# Editing a nanobody against ribosomal protein P1

The target is ribosomal protein P1 from Mesangiospermae: MSSSEIACTYAALILSDDGIPITAEKIATIVKAANIKVESYWPALFAKLLEKRSVEDLILSVGSGILPSCSESTVYVCAHGL

The starting nanobody, numbered sequentially along its chain: QVQLQESGGGLVQAGGSLRLSCAASGSTDGIELQGWYRQAPGKEREFVAGILDDGETHYADSVKGRFTISRDNDTVYLQMNSLKPEDTAVYYCAAIILRDGGGFSLYRYWGQGTQVTVSS

The predicted pose of the binder on its target:
């Protein structure tokens, strides 16, 4: 599991909860302030995806909806009860 | 559903150059990021370079100015110049694919890896 995906998701949730527009710069700022190292493309990727989408609609890999048919190359948590 | 095939790895002397290629096949709709990671023995896999679907490029600090990522359709290239022994690693192609539906999800796919060895 990439901590980068989780970090950006939480940053976006914080911005959404405060009614602040989600931008790559704001995501990067929150992640940097949390001292979490992420690949530099992650804030830009999330900001782009969330222009038309709500972060609450993101289906996280740590949820219970990703089971044995998961991609073999990605860090998926194929576990029940998450 | 997505298969990534690397090529172009090999043995090169320090100061030399190599060009890696990664072809994506299968269900390639929804690719948002294509790029490269690397893993040296005993180390964790680390990001090297990536290109977003809009063409925006990103590089690890350790390779800025020496490596260049580019894309032609579903094939990405990594031009590696001024290679150092520290660049020795297995290089993995990666893609991040968006799947939309009632919600949305991101999937990361990996290639099999190609060995790059830089001798001094």
């Amino acid at each position: 599991m990439s901590s980068s995906e989780i970090a950006c998701t939480y940053a976006a949730l914080i911005l959404s909860d405060d009614g602040i527009p989600i931008t790559a710069e704001k995501i990067a700022t929150i992640v940097k302030a949390a001292n979490i190292k992420v690949e530099s493309y992650w804030p830009a990727l999330f900001a782009k995806l969330l222009e038309k989408r709500s972060v609450e609609d993101l289906i996280l890999s740590v949820g219970s909806g990703i089971l044995p048919s998961c991609s073999e190359s990605t860090v998926y948590v194929c576990a029940h009860g998450l | 559903q997505v298969q990534l095939q690397e090529s172009g790895g090999g043995l090169v002397q320090a100061g030399g150059s190599l060009r890696l290629s990664c072809a994506a096949s299968g269900s390639t709709d929804g690719i948002e990021l294509q790029g490269w990671y690397r893993q040296a023995p005993g180390k964790e896999r680390e990001f090297v370079a990536g290109i977003l679907d809009d063409g925006e490029t990103h590089y690890a600090d350790s390779v800025k100015g020496r490596f260049t990522i580019s894309r032609d359709n579903d094939t990405v290239y990594l031009q590696m110049n001024s290679l150092k022994p520290e660049d020795t690693a297995v290089y993995y192609c990666a893609a991040i694919i968006l799947r939309d539906g009632g919600g949305f999800s991101l999937y990361r796919y990996w290639g099999q890896g190609t060995q790059v060895t830089v001798s001094s």

All structures and binding outcomes here are computed predictions, not measurements.

## D to Q at position 54, F to H at position 104

Bearing these two edits, the binder is predicted to bind less strongly than the starting design, which stays as the template. Originally, its D54 grazes target K48, while F104 nestles against target L50, R53, D57 and L58. The mutant has no reliable pose. Polar histidine may suit that partly greasy patch poorly, but either edit could be responsible.

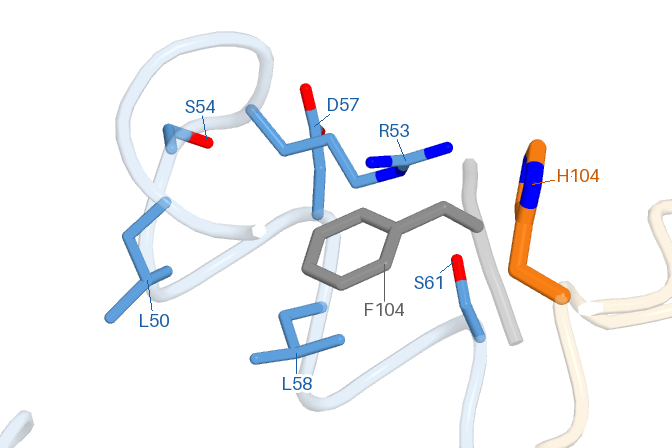
F to H at position 104, with the old side chain gray, the new one orange, and target L50, R53, S54, D57, L58 and S61 blue. Dashes in these pictures mark polar contacts in a single prediction; only those that persist from model to model count as bonds in the text.

## F to L at position 104

The predicted effect on affinity of F to L at position 104 is severely detrimental. Again, the binder cannot be placed with confidence. Leucine is still hydrophobic, so the patch around target L50 and L58 seems to need phenylalanine's broad, flat ring.

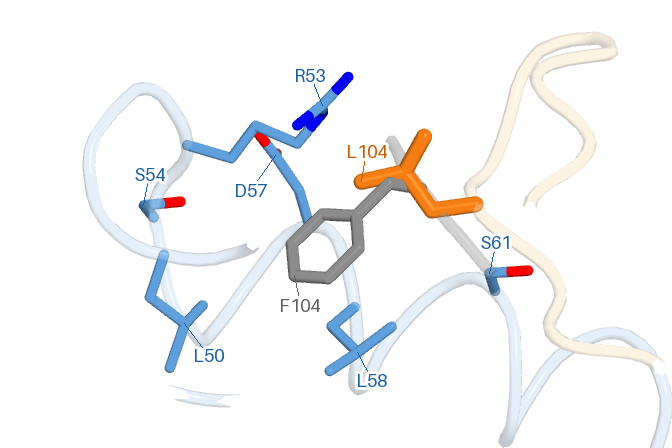
F to L at position 104, beside target L50, R53, D57 and L58.

## S to M at position 105

For complex formation, S to M at position 105 means a predicted loss. Serine only brushes target L58 and I59, whereas methionine rests against target S61, and the binder shifts. The added contact may not repay that movement.

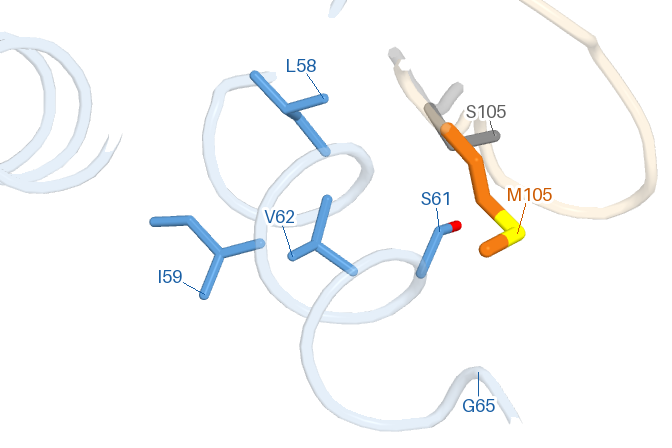
S to M at position 105, near target L58, I59 and S61.

## I to L at position 96, S to Y at position 105

With this pair of edits, the binder is expected to bind less strongly. Leucine keeps isoleucine's contacts with target Y41 and W42 but misses L45, and tyrosine merely skims target Y76. The pose moves: binder R108 gains a salt bridge to target E5, while binder L106 leaves target F46. Poorer hydrophobic packing is a plausible cost, though neither edit is isolated.

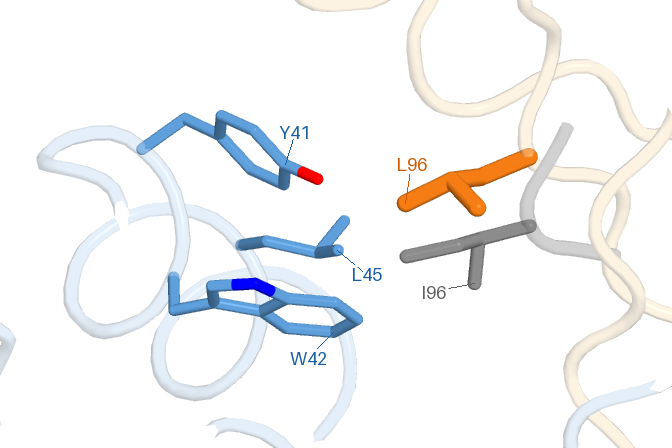
I to L at position 96, with target Y41, W42 and L45.

## L to F at position 33, G to A at position 103

The modelled effect of these edits on affinity is beneficial, and both enter the template. Phenylalanine lies against target Y41, as leucine did, now offering one aromatic ring to another. Alanine's methyl group meets target I59, which glycine hardly reached. Binder L52 and D100 also pick up packing, while L106 loses target W42. Either edit could supply the gain.

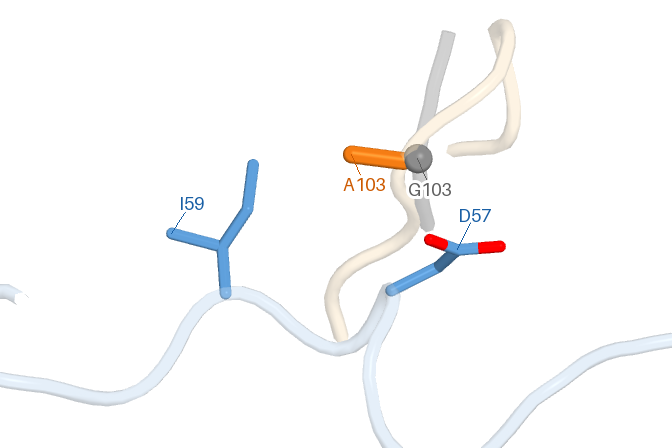
G to A at position 103, beside target D57 and I59.

## D to E at position 53, L to M at position 106

The computed consequence of this pair is a large loss in binding. Glutamate keeps aspartate's charge but not its salt bridge to target K48, and methionine trades leucine's contact with target L49 for W42. The binder shifts, with A103 leaving target I59 and F104 leaving target L50. Two conservative edits apparently unsettle CDR3, the binder's third binding loop.

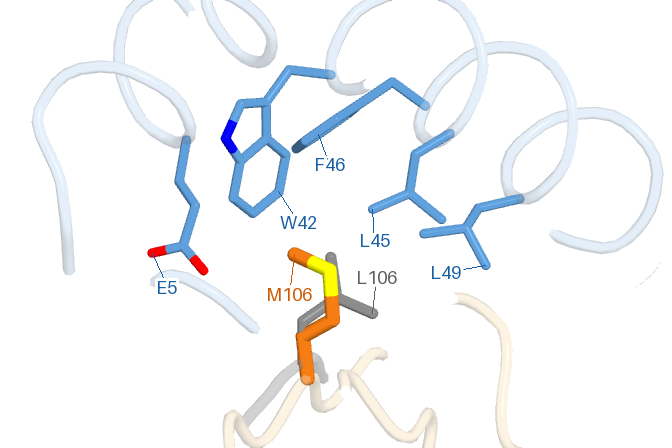
L to M at position 106, among target E5, W42, L45, F46 and L49.

## S to H at position 105

Bearing S to H at position 105, the binder is predicted to hold the target less tightly. Serine's light touch on target L58 and I59 gives way to no lasting contact. Binder E32 and D53 form salt bridges to target K52, while D53 releases target K48 and D100 releases target R53. These exchanges do not clearly explain the decline.

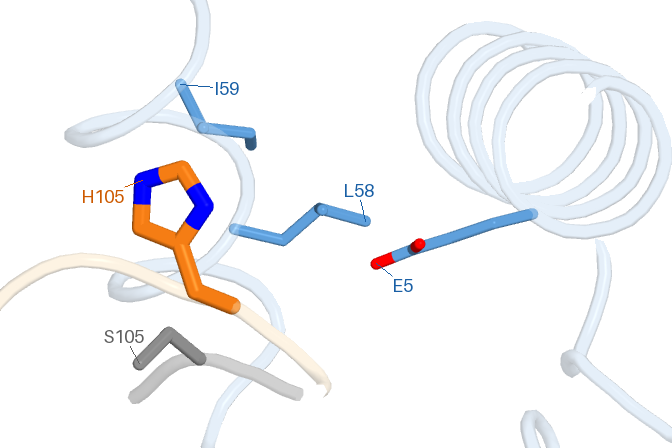
S to H at position 105, near target E5, L58 and I59.

## D to Y at position 53, H to Y at position 58

The expected effect of the two tyrosines on affinity is detrimental. Y53 cannot replace aspartate's salt bridge to target K48. Y58 still leans on target S40 and Y41 but lacks histidine's hydrogen bond to S40. Either missing polar interaction could matter.

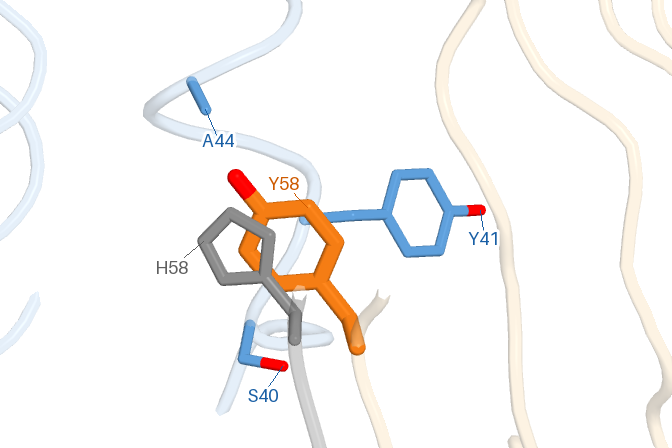
H to Y at position 58, with target S40, Y41 and A44.

## R to P at position 99

For complex formation, R to P at position 99 brings a predicted gain, and this mutant becomes the template. Arginine had no stable partner, and proline only grazes target R53. The salt bridges rearrange just as they did with histidine at position 105, so they cannot readily explain the opposite result. Proline restricts the backbone and may steady CDR3 in a useful shape.

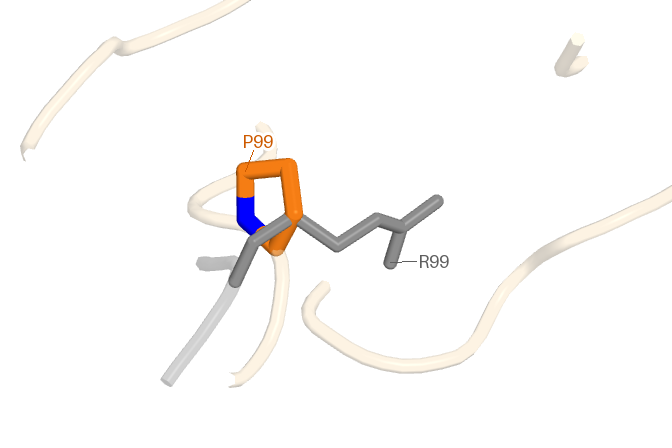
R to P at position 99, with no target residue close enough to draw.

## L to F at position 106

With L to F at position 106, the binder is modelled as binding far less strongly. Phenylalanine retains leucine's contacts with target E5, W42, F46 and L49 and adds L45, which also gains binder E32 but loses binder L52. The ring may crowd a site that leucine already fills: touching more need not mean fitting better.

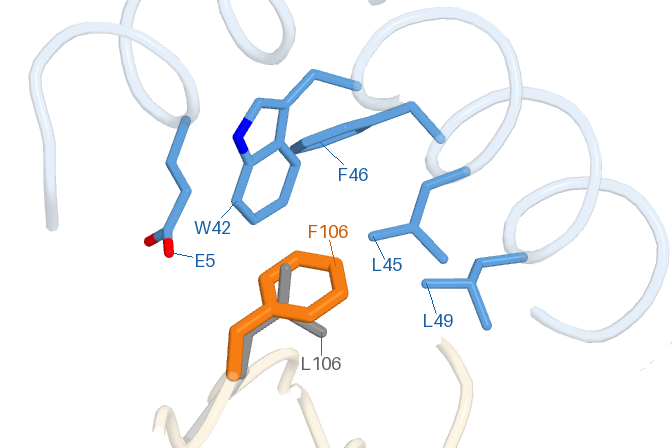
L to F at position 106, among target E5, W42, L45, F46 and L49.

## E to D at position 56, I to W at position 96

The predicted effect of this pair on affinity is strongly detrimental. The shorter acid at position 56 loses its salt bridge to target K48. Tryptophan hydrogen-bonds to target Y41 and still meets W42, but gives up isoleucine's packing against Y41 and L45. New contacts elsewhere with target K48 and R53 apparently cannot compensate.

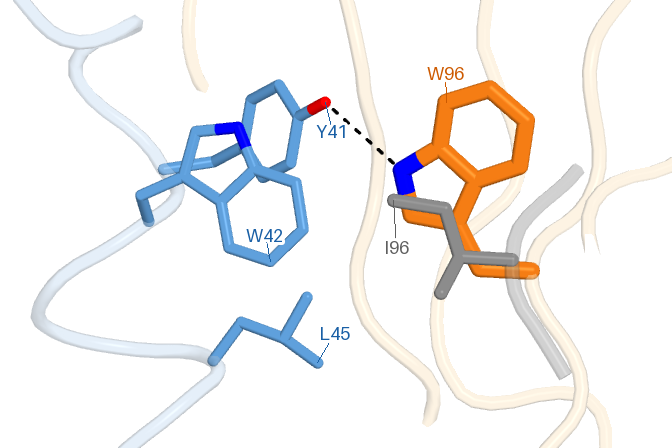
I to W at position 96, beside target Y41, W42 and L45.

## D to S at position 100, S to H at position 105

Together, these edits yield a computed gain in binding, and both join the template. Position 100 has no consistent target contact before or after, and histidine loses serine's faint touch on target S61, so contacts offer no explanation. Histidine alone hurt an earlier template. The difference could lie in S100, in the proline now at position 99, or in the combination.

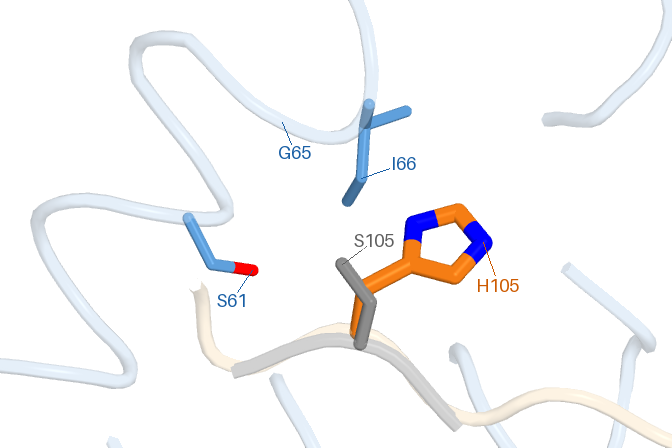
S to H at position 105, near target S61, G65 and I66.

## R to H at position 108

Bearing R to H at position 108, the binder is expected to bind with about the same strength, and the template keeps arginine. That side chain skims target S2 and W42, whereas histidine hydrogen-bonds to target E5 and settles against W42. The closer contacts bring no evident advantage.

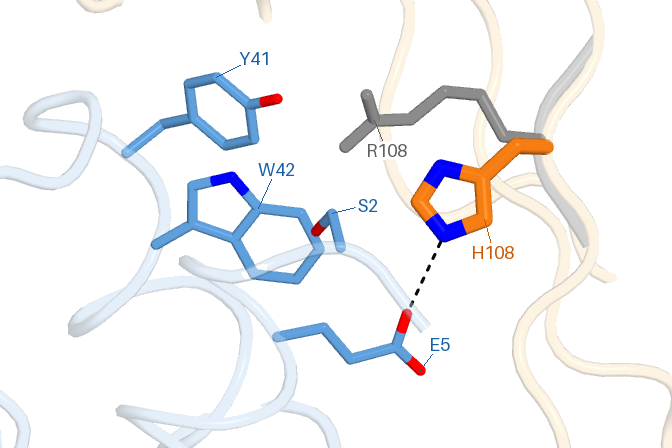
R to H at position 108, with target S2, E5, Y41 and W42.

## F to L at position 33

The modelled effect on affinity of F to L at position 33 is detrimental. Both side chains contact target Y41, but this reversal isolates phenylalanine and shows that it helps the current template, probably by covering the tyrosine ring more fully.

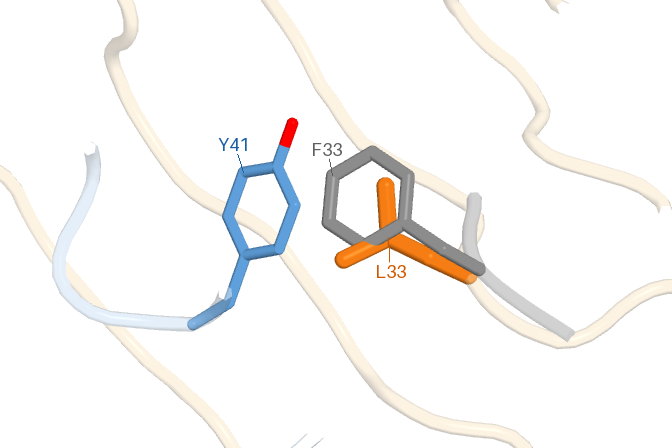
F to L at position 33, beside target Y41.

## E to W at position 32

For complex formation, E to W at position 32 spells a predicted loss. Tryptophan keeps glutamate's packing against target L49 and K52 and adds K48, but the salt bridges to K52 from binder positions 32 and 53 both disappear. Beside these lysines, negative charge seems more useful than bulk.

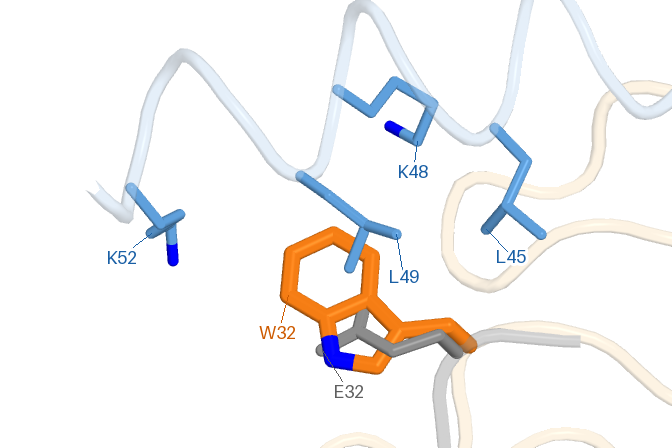
E to W at position 32, with target L45, K48, L49 and K52.

## Y to N at position 59, L to F at position 106

Carrying both edits, the binder is predicted to bind much more weakly. Asparagine loses only tyrosine's slight contact with target S40. Phenylalanine again reaches target L45 as binder L52 leaves it, and binder E32 loses its salt bridge to target K52. Since F106 alone was very costly earlier, it is the likelier cause.

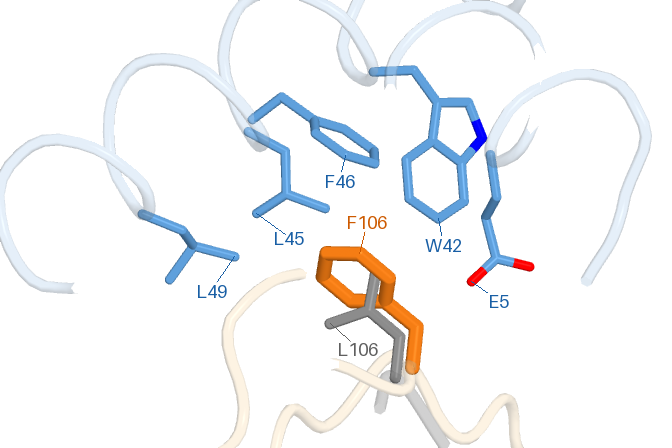
L to F at position 106, surrounded by target E5, W42, L45, F46 and L49.

## I to V at position 97, R to H at position 108

Essentially no effect on affinity is expected from this pair, and the template stands. Neither isoleucine nor valine at position 97 keeps contact with the target. H108 again engages target E5 and W42 more closely than arginine, without apparent benefit.

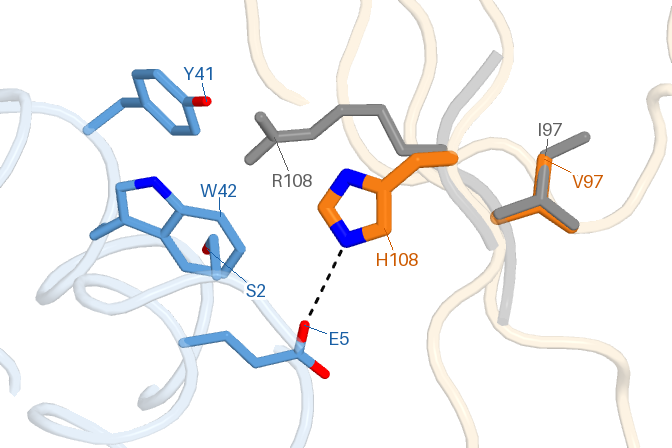
R to H at position 108 and I to V at position 97, with target S2, E5, Y41 and W42.

## H to S at position 58, I to W at position 96

The computed consequence of these edits is a loss in binding. Serine still touches target Y41 but drops histidine's hydrogen bond and packing with S40. Tryptophan again exchanges packing against target Y41 for a hydrogen bond. Elsewhere, binder R108 gains a salt bridge to target E5, and binder E56 loses one to target K48. Both edits may contribute.

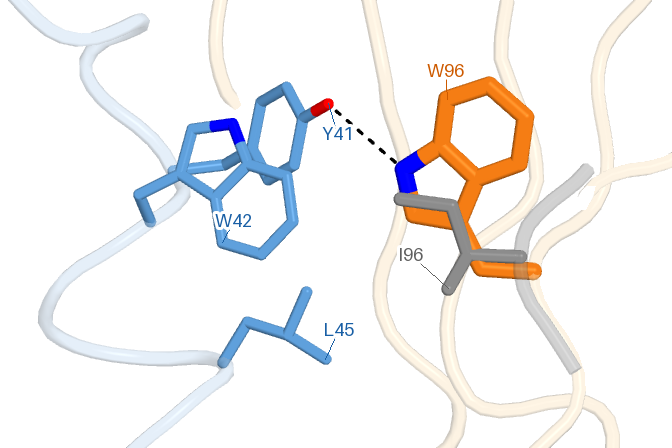
I to W at position 96, near target Y41, W42 and L45.

## What this target wants from a binder

The best design carries L to F at position 33, R to P at position 99, D to S at position 100, G to A at position 103 and S to H at position 105. It is predicted to bind far better than the start, with a confidently modelled interface.

Its sequence: QVQLQESGGGLVQAGGSLRLSCAASGSTDGIEFQGWYRQAPGKEREFVAGILDDGETHYADSVKGRFTISRDNDTVYLQMNSLKPEDTAVYYCAAIILPSGGAFHLYRYWGQGTQVTVSS

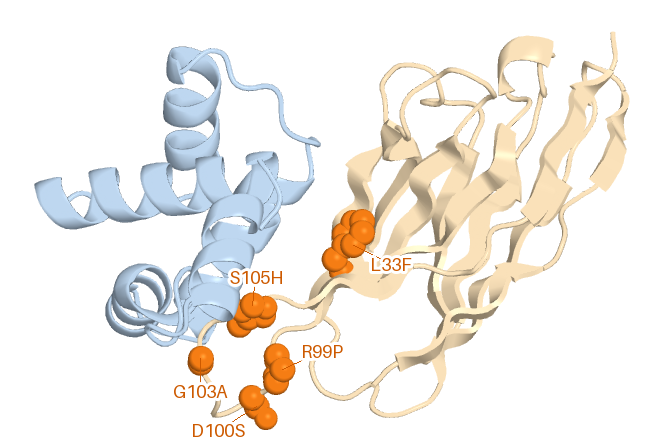
The final complex, with the target pale blue, the binder pale orange and side chains that differ from the start as orange spheres.

The predictions favor closely sized hydrophobic side chains against the target's helices. Phenylalanine suits binder position 33, against target Y41, and position 104, against target L49, L50 and L58. Branched aliphatic residues serve elsewhere: binder I96 on target Y41 and W42, L106 on W42 and L49, L98 on L49, and L52 on A44 and L45.

Around that core, they favor acids facing lysines, with binder E32 and D53 paired to target K52, and binder D54 and E56 to target K48. Binder H58 hydrogen-bonds to target S40, while the unedited framework residues Y37 and F47 hold target E39 and Y41. Proline helps at binder position 99 despite scant contact.

The predictions argue against leucine at binder positions 33 and 104, phenylalanine at 106 and tryptophan at 32. Replacing binder D53, E56, H58 or I96 also looks unfavorable, though that evidence comes only from paired edits. Larger residues at position 105 call for caution, since histidine there accompanies a gain only alongside P99 and S100.